# Nanobody variants against a YlxR domain-containing protein

Target, a YlxR domain-containing protein: MAKKTRKVPLRKCIITNEMKPKQSLIRIVKTKEGDVFVDPTGKKNGRGAYVSVDHTIVEKAEKSRAIERHFQVDDIQQVYQDLLKVVKGESIE

Starting nanobody, numbered sequentially along its chain: QLQLVESGGGLVQAGGSMRLSCAASRNTYGYVIGWHRQAPGKQRELVAKILLRLKDYADSVKGRFTISRDNTKNTVYLQMNSLKVEDTAVYYCAAYISYKKETYWGQGTQVTVSS

The structures and binding effects here are all computed, and confirming them would take experiments.

## Round 1: Y31V/V32E

The CDR1 pair Y31V/V32E was predicted to improve binding and became the working design. Y31 had rested against target K88 and G89 and hydrogen-bonded to the K88 backbone, whereas valine only grazed G89. Position 32 had no lasting target contact before or after, while binder N27 gained one with target S91. These contacts do not readily explain the gain.

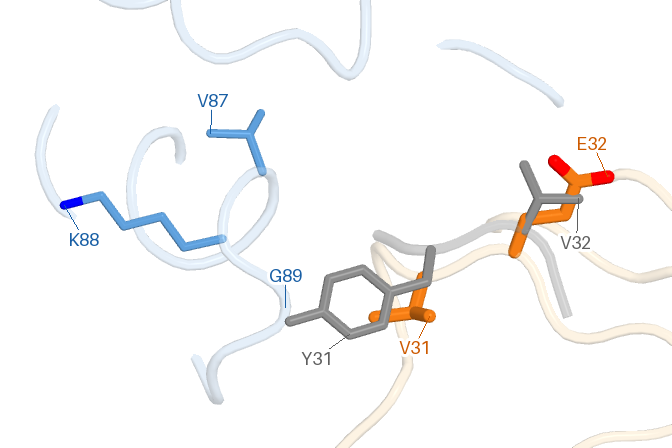
Y31V/V32E near target V87, K88 and G89, with old side chains in gray, new ones in orange and target residues in blue. Each close-up shows one of several predicted models, with close polar atoms joined by dashes; a bond that most other predictions lack is treated as absent in the text.

## Round 2: L54I

In CDR2, L54I was predicted to destabilize the complex severely and was dropped. Leucine had lain against target Q23 and S24, with a backbone-to-backbone hydrogen bond to Q23. The isoleucine variant could not be placed reliably. Isoleucine branches closer to the main chain, which may interfere with that close backbone pairing.

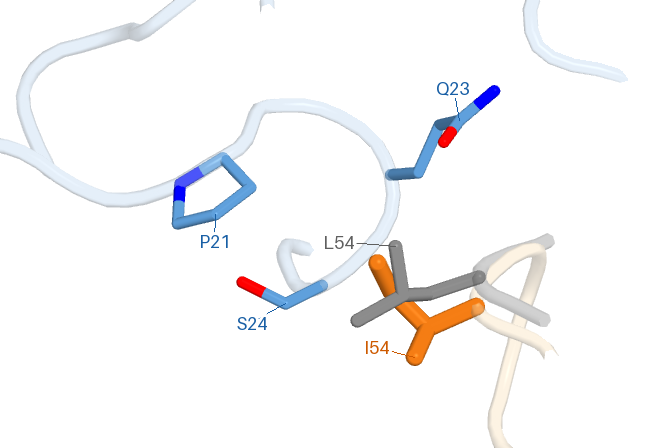
L54I beside target P21, Q23 and S24.

## Round 3: V31N/R53T

V31N/R53T was predicted to impair binding sharply, so the working design stood. V31 had only brushed target G89, but R53 had hydrogen-bonded to the backbones of target K22, Q23 and L25 and reached T41 and G42. No convincing binding mode remained. Threonine is probably too short to span that site, although N31 may share the blame.

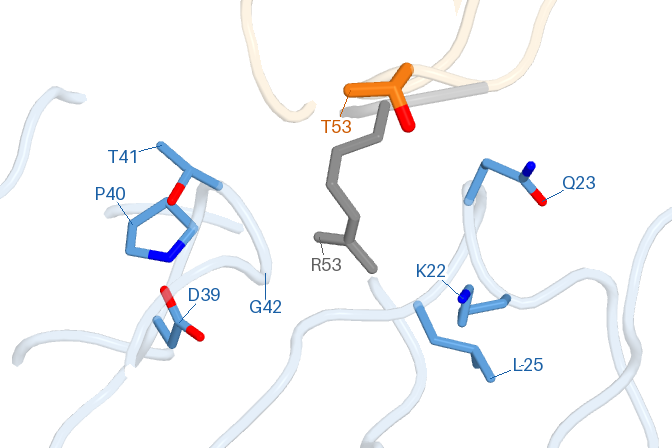
R53T among target K22, Q23, L25 and D39 to G42.

## Round 4: Y29V/S98R

Together, Y29V/S98R were predicted to destabilize the complex greatly, and neither was kept. Y29 had touched target P40 and V86 and hydrogen-bonded to the P40 backbone, while S98 had skimmed target V53. The variant's placement was uncertain. Either losing tyrosine's reach or forcing a bulky arginine into CDR3 could account for this.

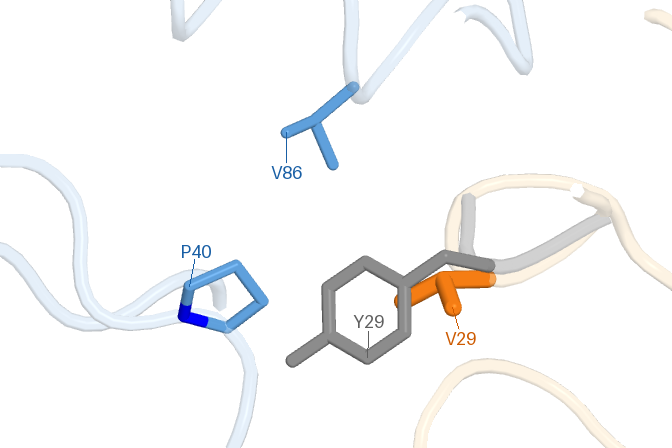
Y29V next to target P40 and V86.

## Round 5: R26T

R26T was predicted to leave binding about the same and was not adopted. Arginine's hydrogen bond to the backbone of target G89 gave way to a faint contact, suggesting that this bond contributed little.

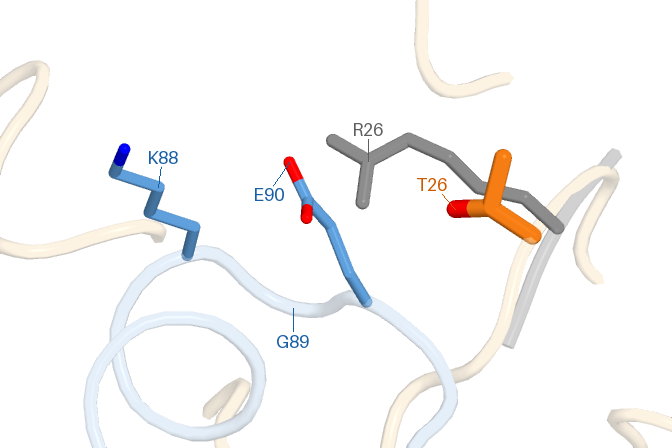
R26T near target K88, G89 and E90.

## Round 6: Y99D

The CDR3 edit Y99D was predicted to impair binding badly and was discarded. Tyrosine had leaned on target H55 and K88, and with aspartate the model found no dependable arrangement. A negative charge might seem suited to a neighboring lysine, but the ring's broad surface apparently mattered more.

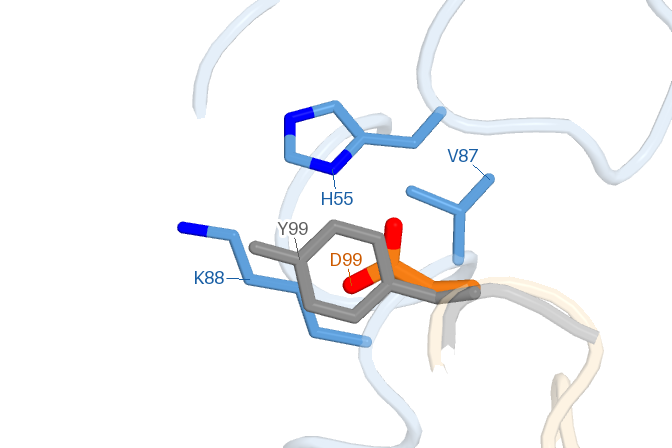
Y99D with target H55, V87 and K88.

## Round 7: N27W

N27W was predicted to stabilize the complex and joined the working design. Asparagine had contacted only target S91, whereas tryptophan spread across P40, E90, S91 and I92. Its large ring probably buried more surface along the target's C-terminal tail.

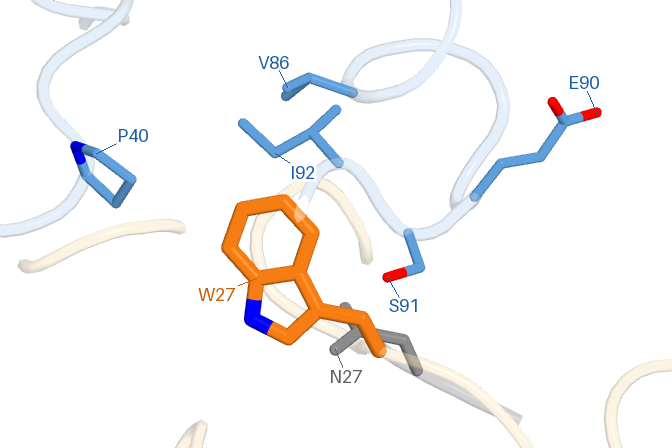
N27W amid target P40, V86, E90, S91 and I92.

## Round 8: R53V/Y99D

Combining R53V/Y99D was predicted to destabilize the complex heavily, and the pair was set aside. The edits removed the arginine that bonded to the backbones of target K22 and L25, along with the ring against target H55 and K88. No trustworthy structure emerged. Y99D had been very damaging alone, so valine's share is unknown.

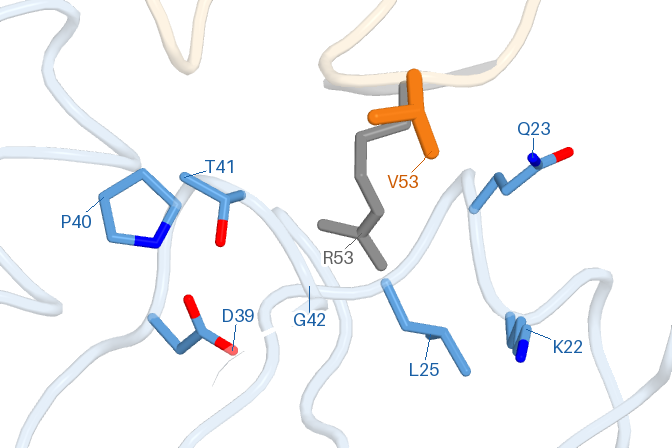
R53V, laid onto the earlier design's pose, with target K22, Q23, L25 and D39 to G42.

## Round 9: L51K

L51K was predicted to impair binding strongly, so leucine stayed. It had made only glancing contact with target Q23, while lysine settled against target V53. Placing a charge beside that nonpolar side chain may have cost more than the contact returned.

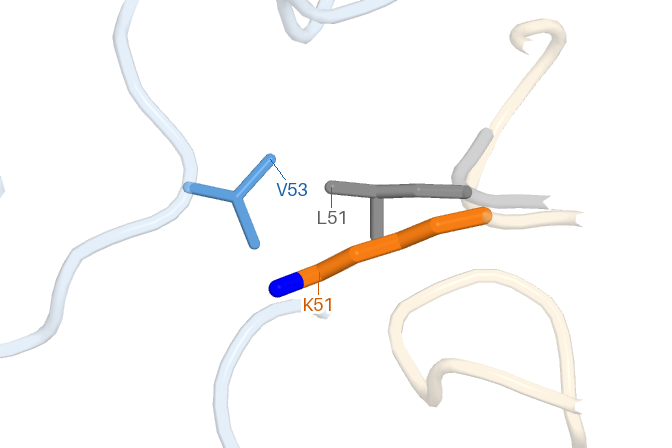
L51K beside target V53.

## Round 10: R53K/S98D

R53K/S98D was predicted to destabilize the complex severely and went no further. R53 had bonded to target K22, Q23 and L25, and S98 had lightly touched target V53. The variant had no well-defined fit. Lysine keeps the charge but lacks arginine's flat array of hydrogen-bond donors, while aspartate could sit poorly near a valine. Either might be responsible.

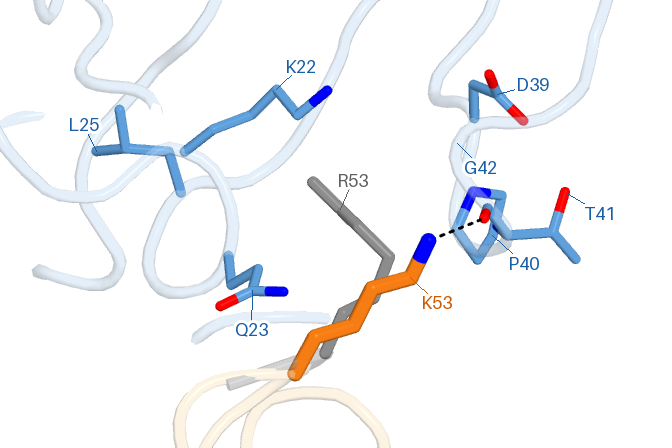
R53K among target K22, Q23, L25 and D39 to G42.

## Round 11: V31Y

Restoring tyrosine with V31Y was predicted to improve binding, and the edit was carried forward. Valine had contacted target G89 alone. Tyrosine covered K88 as well and hydrogen-bonded to its backbone, and binder R26 also regained a bond there. This hints that round 1 succeeded despite losing Y31, although the surrounding sequence had since changed.

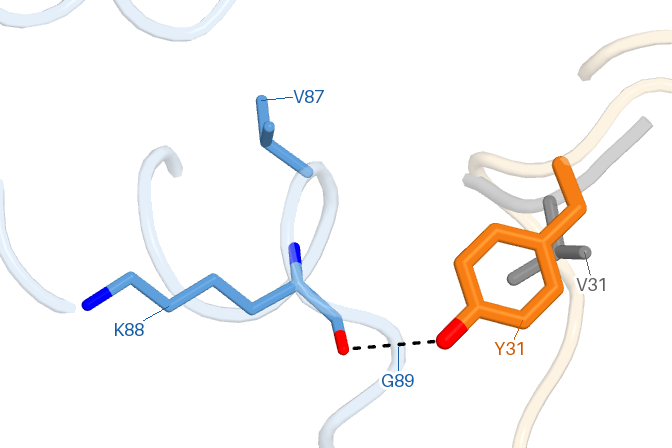
V31Y near target V87, K88 and G89.

## Round 12: R53V/L54T

The neighboring edits R53V/L54T were predicted to impair binding greatly and were rejected. Both original residues had paired their backbones with target Q23, and the variant could not be positioned with confidence. Valine and threonine both branch near the main chain, which may disturb that pairing, and valine cannot supply arginine's side-chain hydrogen bonds.

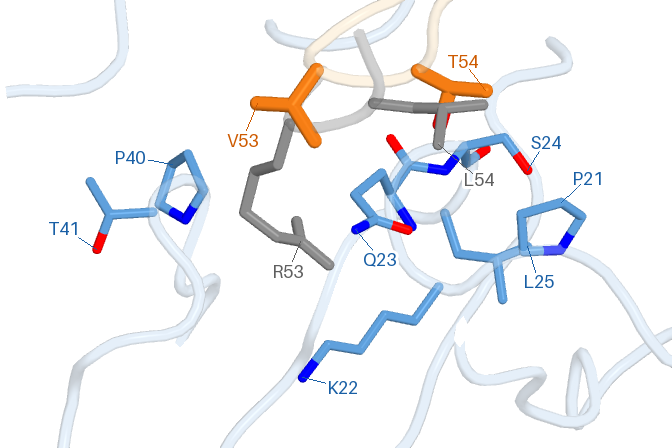
R53V/L54T with target P21 to L25, P40 and T41.

## Round 13: W27N

The reversal W27N was predicted to destabilize the complex sharply, so tryptophan remained. Asparagine still met target G89, E90 and S91 but lost V86 and I92. Contacts shifted elsewhere too: binder L51 left target V53, whose backbone gained a hydrogen bond from binder S98. The lost hydrophobic contacts seem the likeliest cause, consistent with round 7.

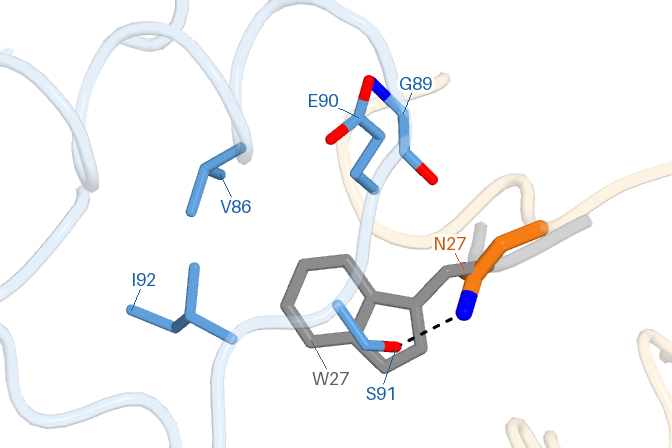
W27N beside target V86 and G89 to I92.

## Round 14: W27N/Y29F

W27N/Y29F was predicted to impair binding by a wide margin and was not retained. Position 27 again lost target V86 and I92, this time with E90. Phenylalanine preserved the contacts with target P40 and V86 but, lacking a hydroxyl, lost the hydrogen bond. Because W27N alone was so costly, that bond's value remains unclear.

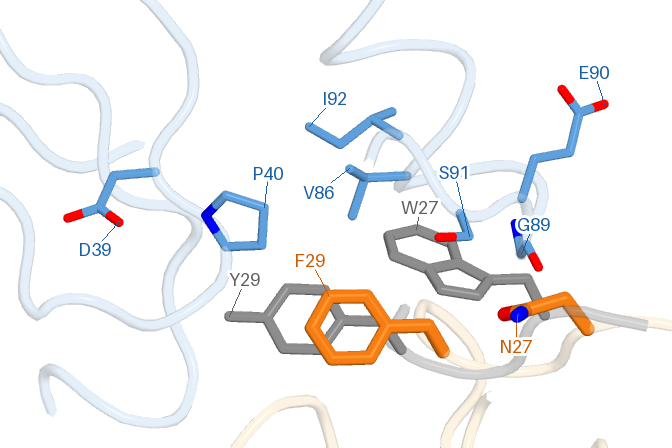
W27N/Y29F with target D39, P40, V86 and G89 to I92.

## Round 15: R26N/Y29P

With R26N/Y29P, the complex was predicted to be far less stable, leaving the working design unchanged. N26 lost arginine's bonds to target K88 and G89. P29 touched G89 instead of target P40 and V86, and binder W27 came away from target V86, S91 and I92. Proline may have reshaped CDR1, though it was not tried alone.

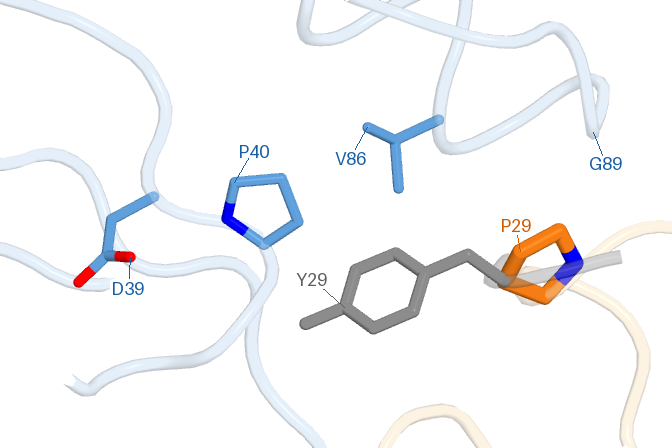
Y29P near target D39, P40, V86 and G89.

## Round 16: Y29E/Y31F

Y29E/Y31F was predicted to impair binding severely and was dropped. Glutamate scarcely reached target P40, losing both the hydrogen bond there and the V86 contact. F31 stayed against target K88 and G89 without its hydrogen bond, and binder W27 lost target I92. Position 29 changed more, but the two effects cannot be separated.

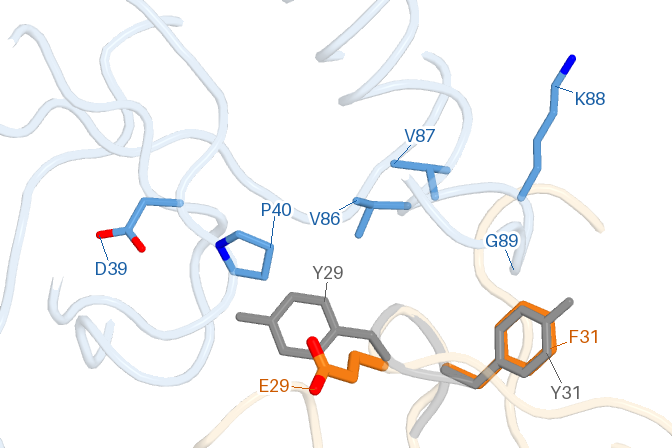
Y29E/Y31F with target D39, P40 and V86 to G89.

## Round 17: R26Q/K55P

R26Q/K55P was predicted to stabilize the complex and entered the working design. Glutamine traded arginine's hydrogen bonds to target K88 and G89 for light contact. Position 55 had no persistent target contact in either form, but binder L54 gained one with target P21. Proline may have stiffened CDR2 in a useful shape, although neither edit can be credited alone.

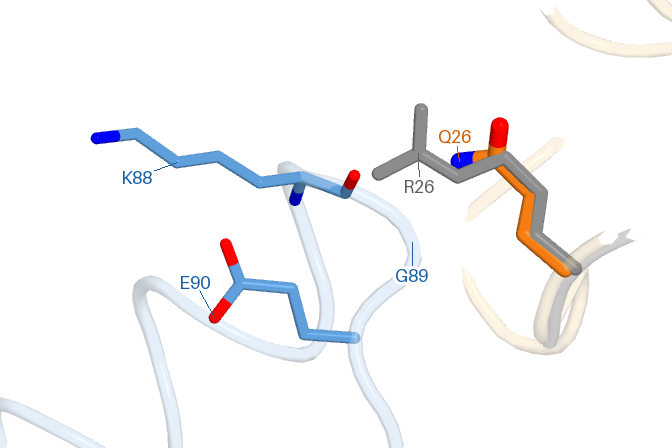
R26Q near target K88, G89 and E90.

## The resulting design: R26Q/N27W/V32E/K55P

Round 17 gave the best design of the series, with a confidently modelled interface and far better predicted binding than the start.

Final sequence: QLQLVESGGGLVQAGGSMRLSCAASQWTYGYEIGWHRQAPGKQRELVAKILLRLPDYADSVKGRFTISRDNTKNTVYLQMNSLKVEDTAVYYCAAYISYKKETYWGQGTQVTVSS

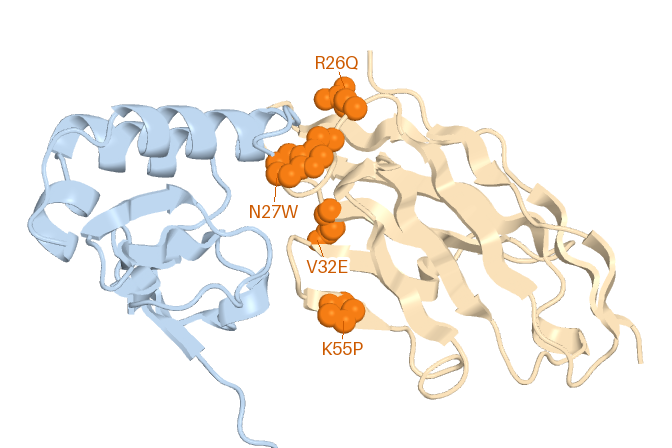
The whole final complex, with the target in pale blue, the binder in pale orange and side chains that differ from the start as orange spheres.

## What this target wants

In CDR1, the predictions favor large aromatic side chains. W27 covered target V86 and the tail through I92, while Y29 and Y31 combined ring contacts with hydrogen bonds to the backbones of target P40 and K88, respectively. In CDR3, they favor the Y99 ring against target H55, V87 and K88.

In CDR2, they favor an arginine among leucines. R53 bonded to the backbones of target K22, Q23 and L25, and L54 also paired with Q23. L51 met target V53, and L52, which was never varied, lay against target S24 to I26 and V53. Every hydrogen bond in the final interface went to the target's backbone, suggesting that reach and geometry matter more here than charge pairing.

Binder position 26 appeared tolerant, and E32 and P55 arrived in favorable pairs without steady target contacts. The predictions argue against asparagine at 27, lysine at 51, isoleucine at 54 and aspartate at 99. They also disfavored every variant that replaced Y29 or R53, though those edits always came with another.